Side-chain replacements in a minibinder against a Streptomyces nitroreductase

Target nitroreductase: MRARRMRVRSASGLRRVAFRAPILLYRWHLGWLLGGRMLLLTHTGRMSGLPRQVVLEVTGRDPRTGAYHLASGFGTGAQWYRNIQHTPRVTIQVGRHRMAAVARPLSPEESGRLMAAYALRHPRLARGLMRMCGLKTDGSAEDYHRIGQDCIPFVRVLPDEQGARR

Starting binder, 77 residues: DNNFFFFLLNPDDPSISLPSRIIMFFFLAAYYQEAEGDDDGDDTEEEKEERKKAVDEFLKRISSMLEFALIKLREQQ

The binder's second helix lies across a largely hydrophobic site that includes target Phe19, Pro22, Phe74 and Met132. Its other helices meet the target around Arg124 and Met132, and an acidic loop faces target Arg46, Arg52 and Arg82. All structures and binding outcomes here are computed, not measured. Each trial modifies the baseline, the best binder so far.

Trial 1 makes F26M and Y32A in the second helix, where Phe26 touches target Ala21, Pro22, Leu25 and Leu34, and Tyr32 touches target Phe19. The pair is predicted to render the binder less potent. No reliable pose emerges; lost aromatic packing may be responsible, but the two effects cannot be separated.

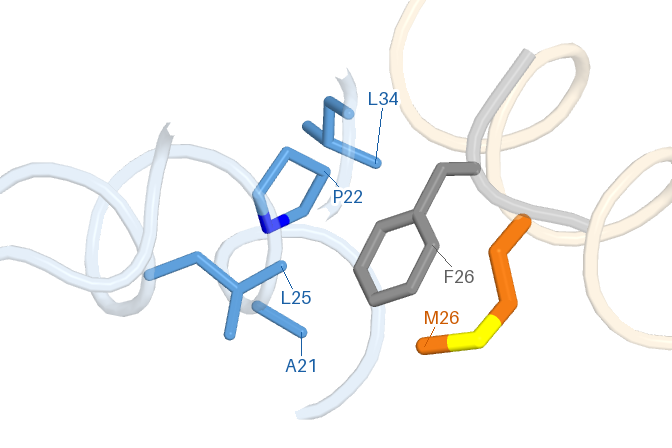
F26M overlaid on the baseline pose near target Pro22, Leu25 and Leu34, with the old side chain gray, the new orange and target residues blue. Here and below, any dashes link polar atoms that lie close in one sampled model; the text goes by what most predictions agree on, which may be fewer bonds.

Trial 2 combines E34L and L59W. Second-helix Glu34 hydrogen-bonds to target Ser72, Trp80 and the Gly73 backbone; third-helix Leu59 grazes target Arg15. Binding drops sharply, per the model, and the pose is uncertain. Leucine cannot make those hydrogen bonds, a plausible cause, although the bulky tryptophan may contribute.

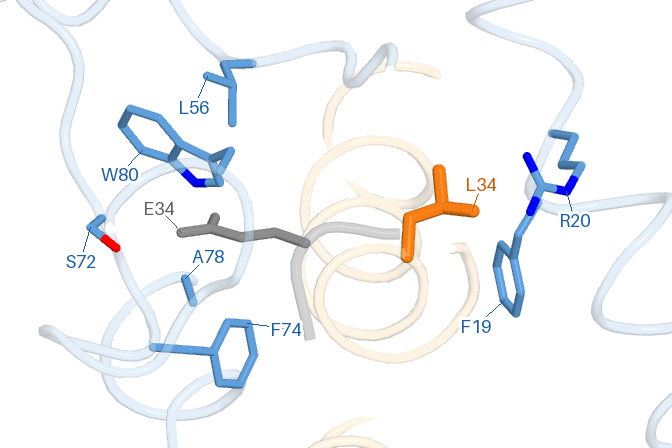
E34L overlaid on the baseline pose near target Ser72, Phe74 and Trp80.

Trial 3 makes F27I, replacing a second-helix ring that contacts target Arg37, Met38, Glu57 and Leu125. Affinity is estimated to be higher, and this becomes the baseline. Ile27 meets target Met38, Glu57 and Leu129, while binder Phe4 and Leu28 gain contact with target Met132. The smaller side chain may let the helices settle better, outweighing hydrogen bonds lost elsewhere.

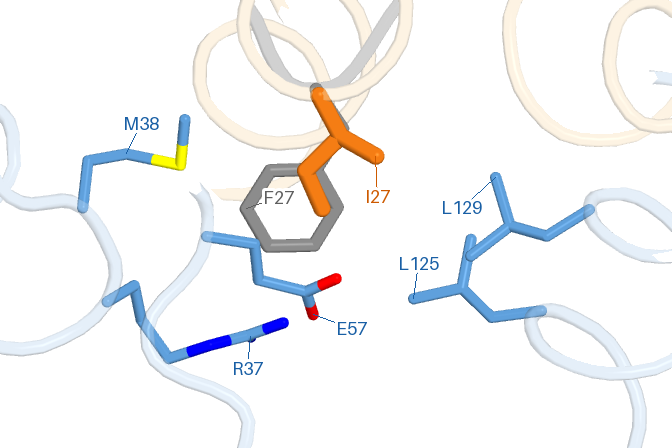
F27I with target Arg37, Met38, Glu57, Leu125 and Leu129.

Trial 4 pairs F7I with A30S. First-helix Phe7 rests against target Arg124, and second-helix Ala30 brushes target Met38, Val55 and Leu56. The predicted effect is a tighter hold, so both are kept. Ile7 retains the arginine contact, and Ser30 lightly touches target Val55, Leu56 and Glu57. A hydroxyl may suit that strand's polar groups, but neither replacement is tested alone.

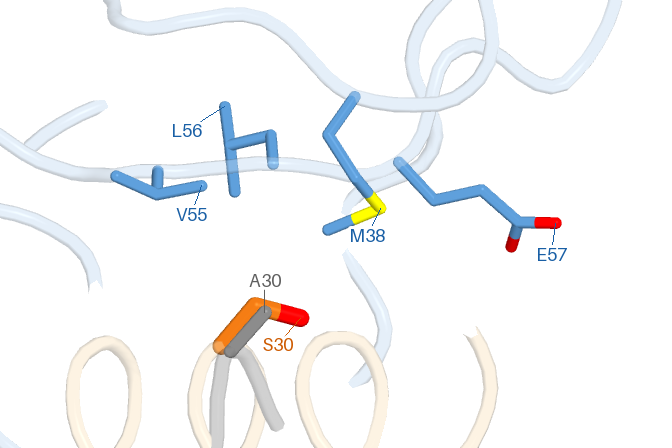
A30S with target Met38, Val55, Leu56 and Glu57.

Trial 5 makes N3L, L28F, Y32L and Q33V. Asn3 skims target Arg131. In the second helix, Leu28 touches target Phe19 and Met132, Tyr32 touches target Arg15 and Phe19, and Gln33 hydrogen-bonds to the target backbone at Phe19 and Val55. Per the model, binding moves downward. The pose shifts: Phe28 meets target Leu129 and Met132, Val33 meets target Phe19, and neither new leucine finds a lasting partner. Losing the tyrosine's packing and glutamine's bonds could explain this.

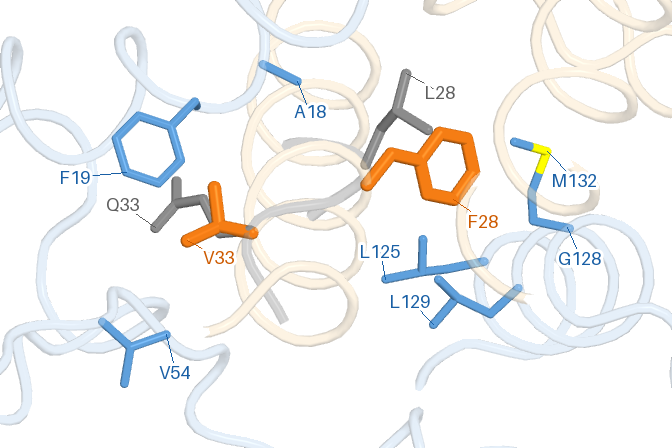
L28F and Q33V with target Phe19, Val54, Leu129 and Met132.

Trial 6 makes P19R at a second-helix position with no persistent target contact. It produces tighter predicted binding and is carried forward. Arg19 hydrogen-bonds to the backbone of target Leu33 and Leu34, probably because its long side chain brings donors within reach of their carbonyls.

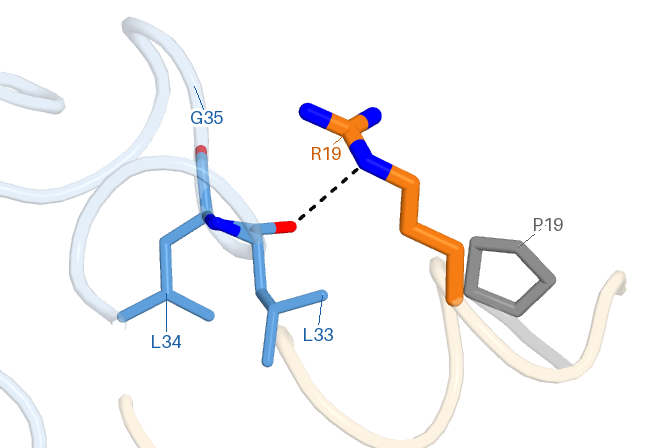
P19R with target Leu33, Leu34 and Gly35.

Trial 7 makes R51L and R61G in the third helix. Arg51 hydrogen-bonds to the target backbone at Gly77, and Arg61 does so at Arg131 and Met132. Together they render the binder far less potent in the model, with no dependable pose. Both side chains lose their donors, and glycine may also destabilize the helix.

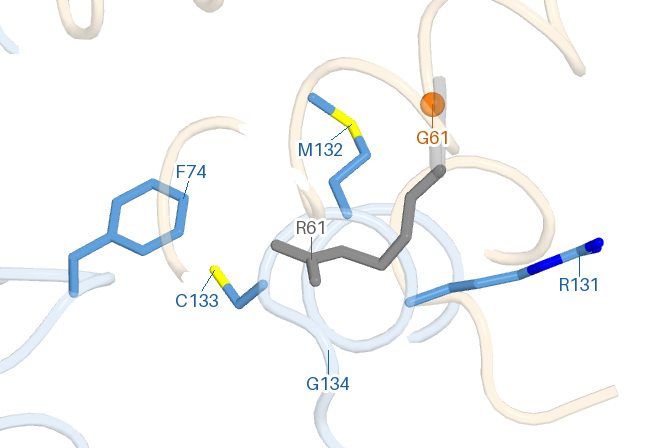
R61G overlaid on the baseline pose near target Arg131, Met132 and Gly134.

Trial 8 tries F58I, at a third-helix ring spanning target Phe74 and Met132. Modelled binding drops. Ile58 reaches only the phenylalanine, suggesting that it is too short to bridge the pair.

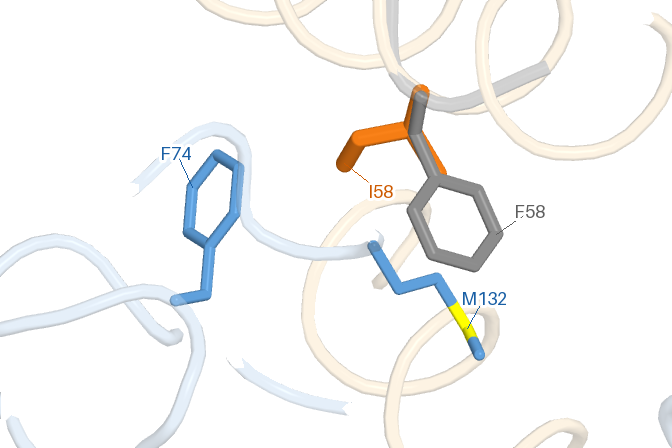
F58I with target Phe74 and Met132.

Trial 9 makes L28R, where the leucine lies against target Phe19 and Met132. Affinity is estimated to be far below the baseline's. The variant cannot be placed with confidence; burying a charge among these nonpolar groups is the likely cost.

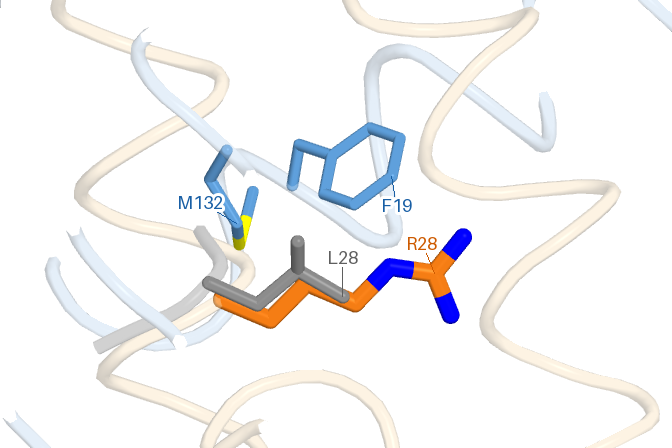
L28R with target Phe19 and Met132.

Trial 10 combines I7F, F26M, A29L and Y31K. Ile7 touches target Arg124; Phe26, target Pro22, Leu25, Leu34 and Met38; Ala29, target Phe19 and Pro22; and Tyr31, target Phe74, Leu129 and Cys133. The computed hold is tighter, and all four enter the baseline. Phe7 stays on target Arg124, Met26 keeps target Pro22 and Leu34, and Leu29 covers target Ala18 and Pro22. Lys31 lies against target Phe74, Leu129 and Met132, presumably through its hydrocarbon stem, and binder Ser30 gains a hydrogen bond to the target Val55 backbone. The helix may fit better overall, though no single replacement can take credit. F26M's presence here hints that Y32A was the liability in trial 1.

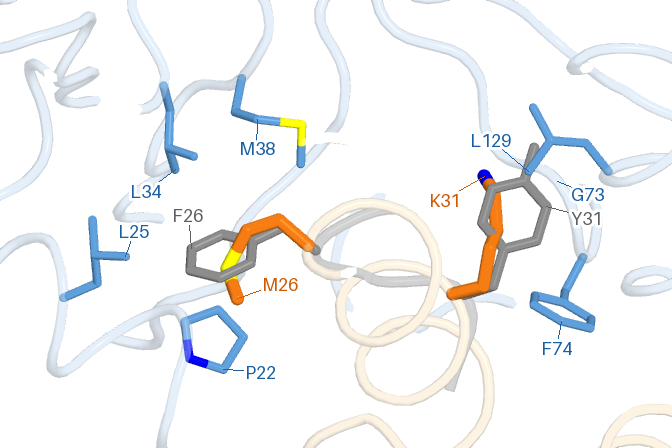
Y31K and F26M with target Pro22, Leu34, Phe74 and Leu129.

Trial 11 makes F4A, removing a first-helix ring that contacts target Leu125 and Met132. Per the model, binding moves down from the baseline. Ala4 only grazes target Arg124, probably leaving that hydrophobic patch less covered.

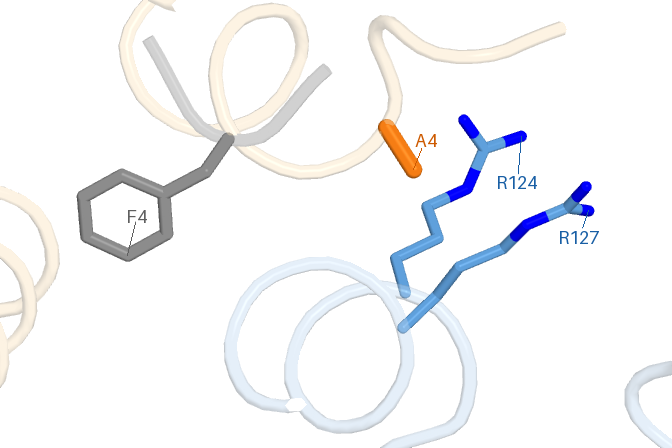
F4A near target Arg124 and Arg127, with the old binder overlaid on the new pose.

Trial 12 pairs R19K with I23R in the second helix. Arg19 bonds to the target Leu33 backbone, and binder Ile23 leans on target Arg37. The pair produces looser predicted binding. Lys19 loses the hydrogen bond, while Arg23 contacts target Met38 and Arg37, bringing two positive charges together. Either could account for the decline.

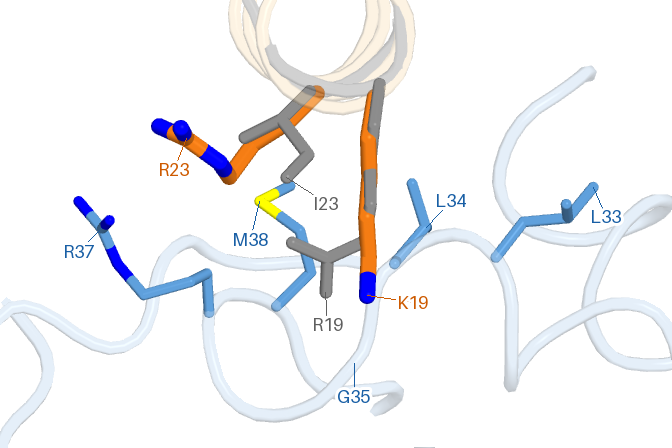
I23R and R19K with target Leu33, Arg37 and Met38.

Trial 13 makes S20E at a second-helix serine lacking a stable target partner. It renders the binder neither more nor less potent in the model, and the baseline stands. Glu20 forms a salt bridge with target Arg37, whose benefit may be offset by the cost of shedding water.

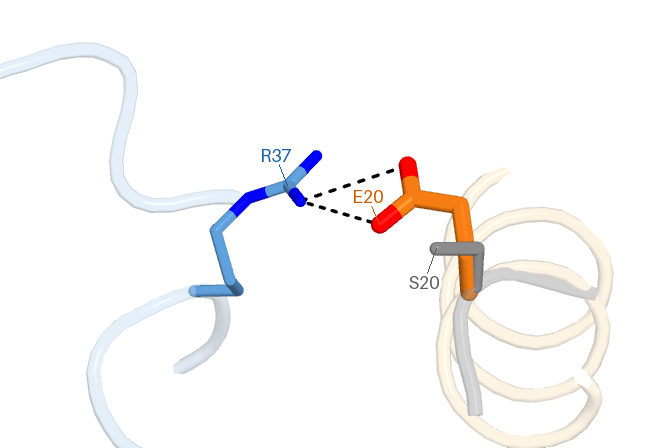
S20E with target Arg37.

Trial 14 tries F7D, where the ring rests on target Arg124. Binding holds steady, per the model, and Phe7 stays. Asp7 makes a salt bridge with the same arginine, apparently an even trade for the packing.

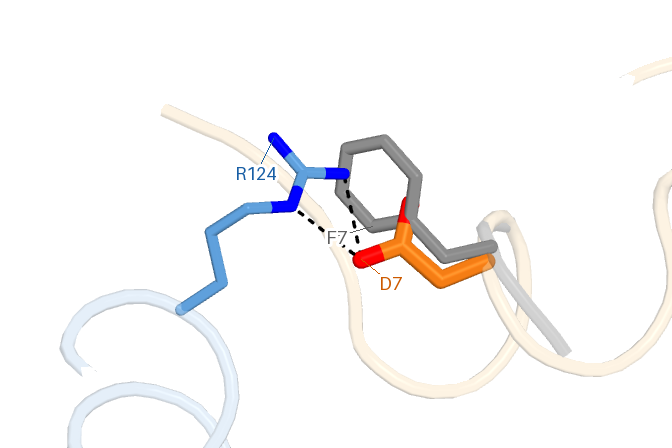
F7D with target Arg124.

Trial 15 makes D42R in the acidic loop, where Asp42 forms salt bridges with target Arg46 and Arg82 and touches target Met47. Estimated affinity is close to the baseline's, and the replacement is not kept. Arg42 retains only the methionine contact, and binder Arg51 lets go of target Gly77 and Gln79. The contacts do not explain why these losses are tolerated.

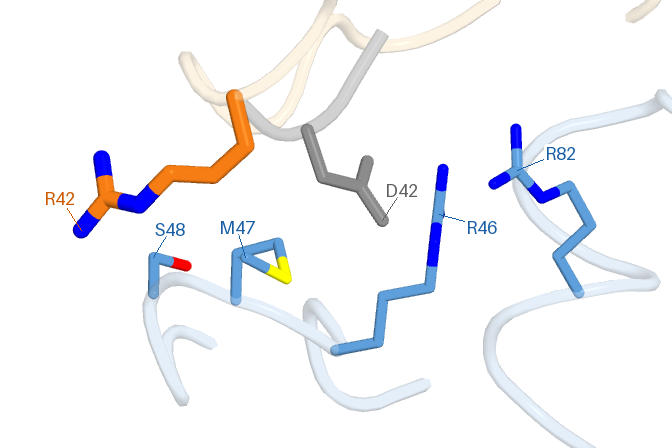
D42R with target Arg46, Met47 and Arg82.

Trial 16 combines R19N and R61Q. Arg19 hydrogen-bonds to the target backbone at Leu33, and Arg61 does so at Arg131 and Met132. The predicted hold is looser. Asn19 scarcely reaches target Leu33; Gln61 bonds to target Arg131 but no longer to the Met132 backbone. Shorter side chains seem less able to reach these carbonyls, though their separate costs are unknown.

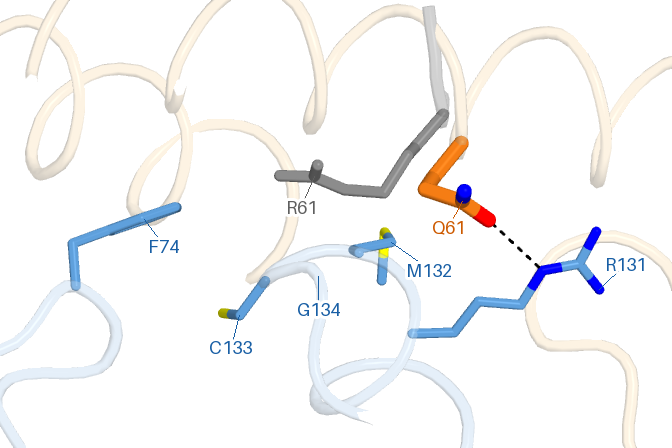
R61Q with target Arg131, Met132 and Gly134.

The best design is that of trial 10, predicted to bind far better than the start. It carries P19R, F26M, F27I, A29L, A30S and Y31K.

Final binder: DNNFFFFLLNPDDPSISLRSRIIMFMILLSKYQEAEGDDDGDDTEEEKEERKKAVDEFLKRISSMLEFALIKLREQQ

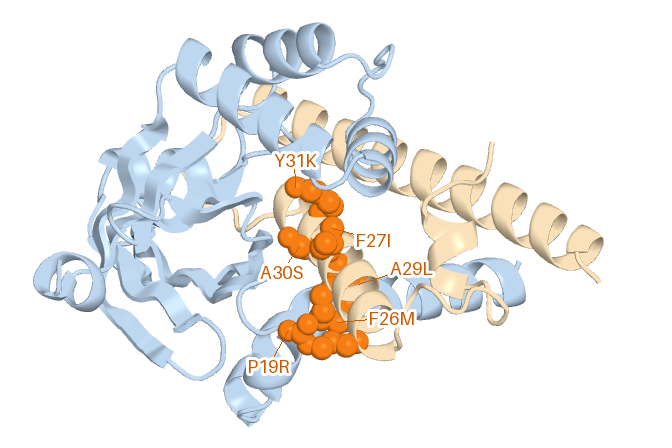
The final complex, target pale blue and binder pale orange, with side chains that differ from the start as orange spheres.

The predictions favor hydrophobic cover around target Met132 and Phe74, supplied by binder Phe4, Leu28 and Phe58, along with isoleucine over phenylalanine at position 27 and an arginine at 19 that reaches the target backbone. Combined replacements suggest, less firmly, keeping binder Tyr32 for packing, Gln33, Glu34 and Arg61 for hydrogen bonds, and Met26, Leu29, Ser30 and Lys31 as a set. Binder positions 7, 20 and 42 tolerate the charges tried, and adding a salt bridge alone brings no predicted gain. The predictions argue against shrinking the rings at 4 and 58, placing a charge at 28 and, more tentatively, removing backbone-binding side chains or setting a positive charge beside target Arg37.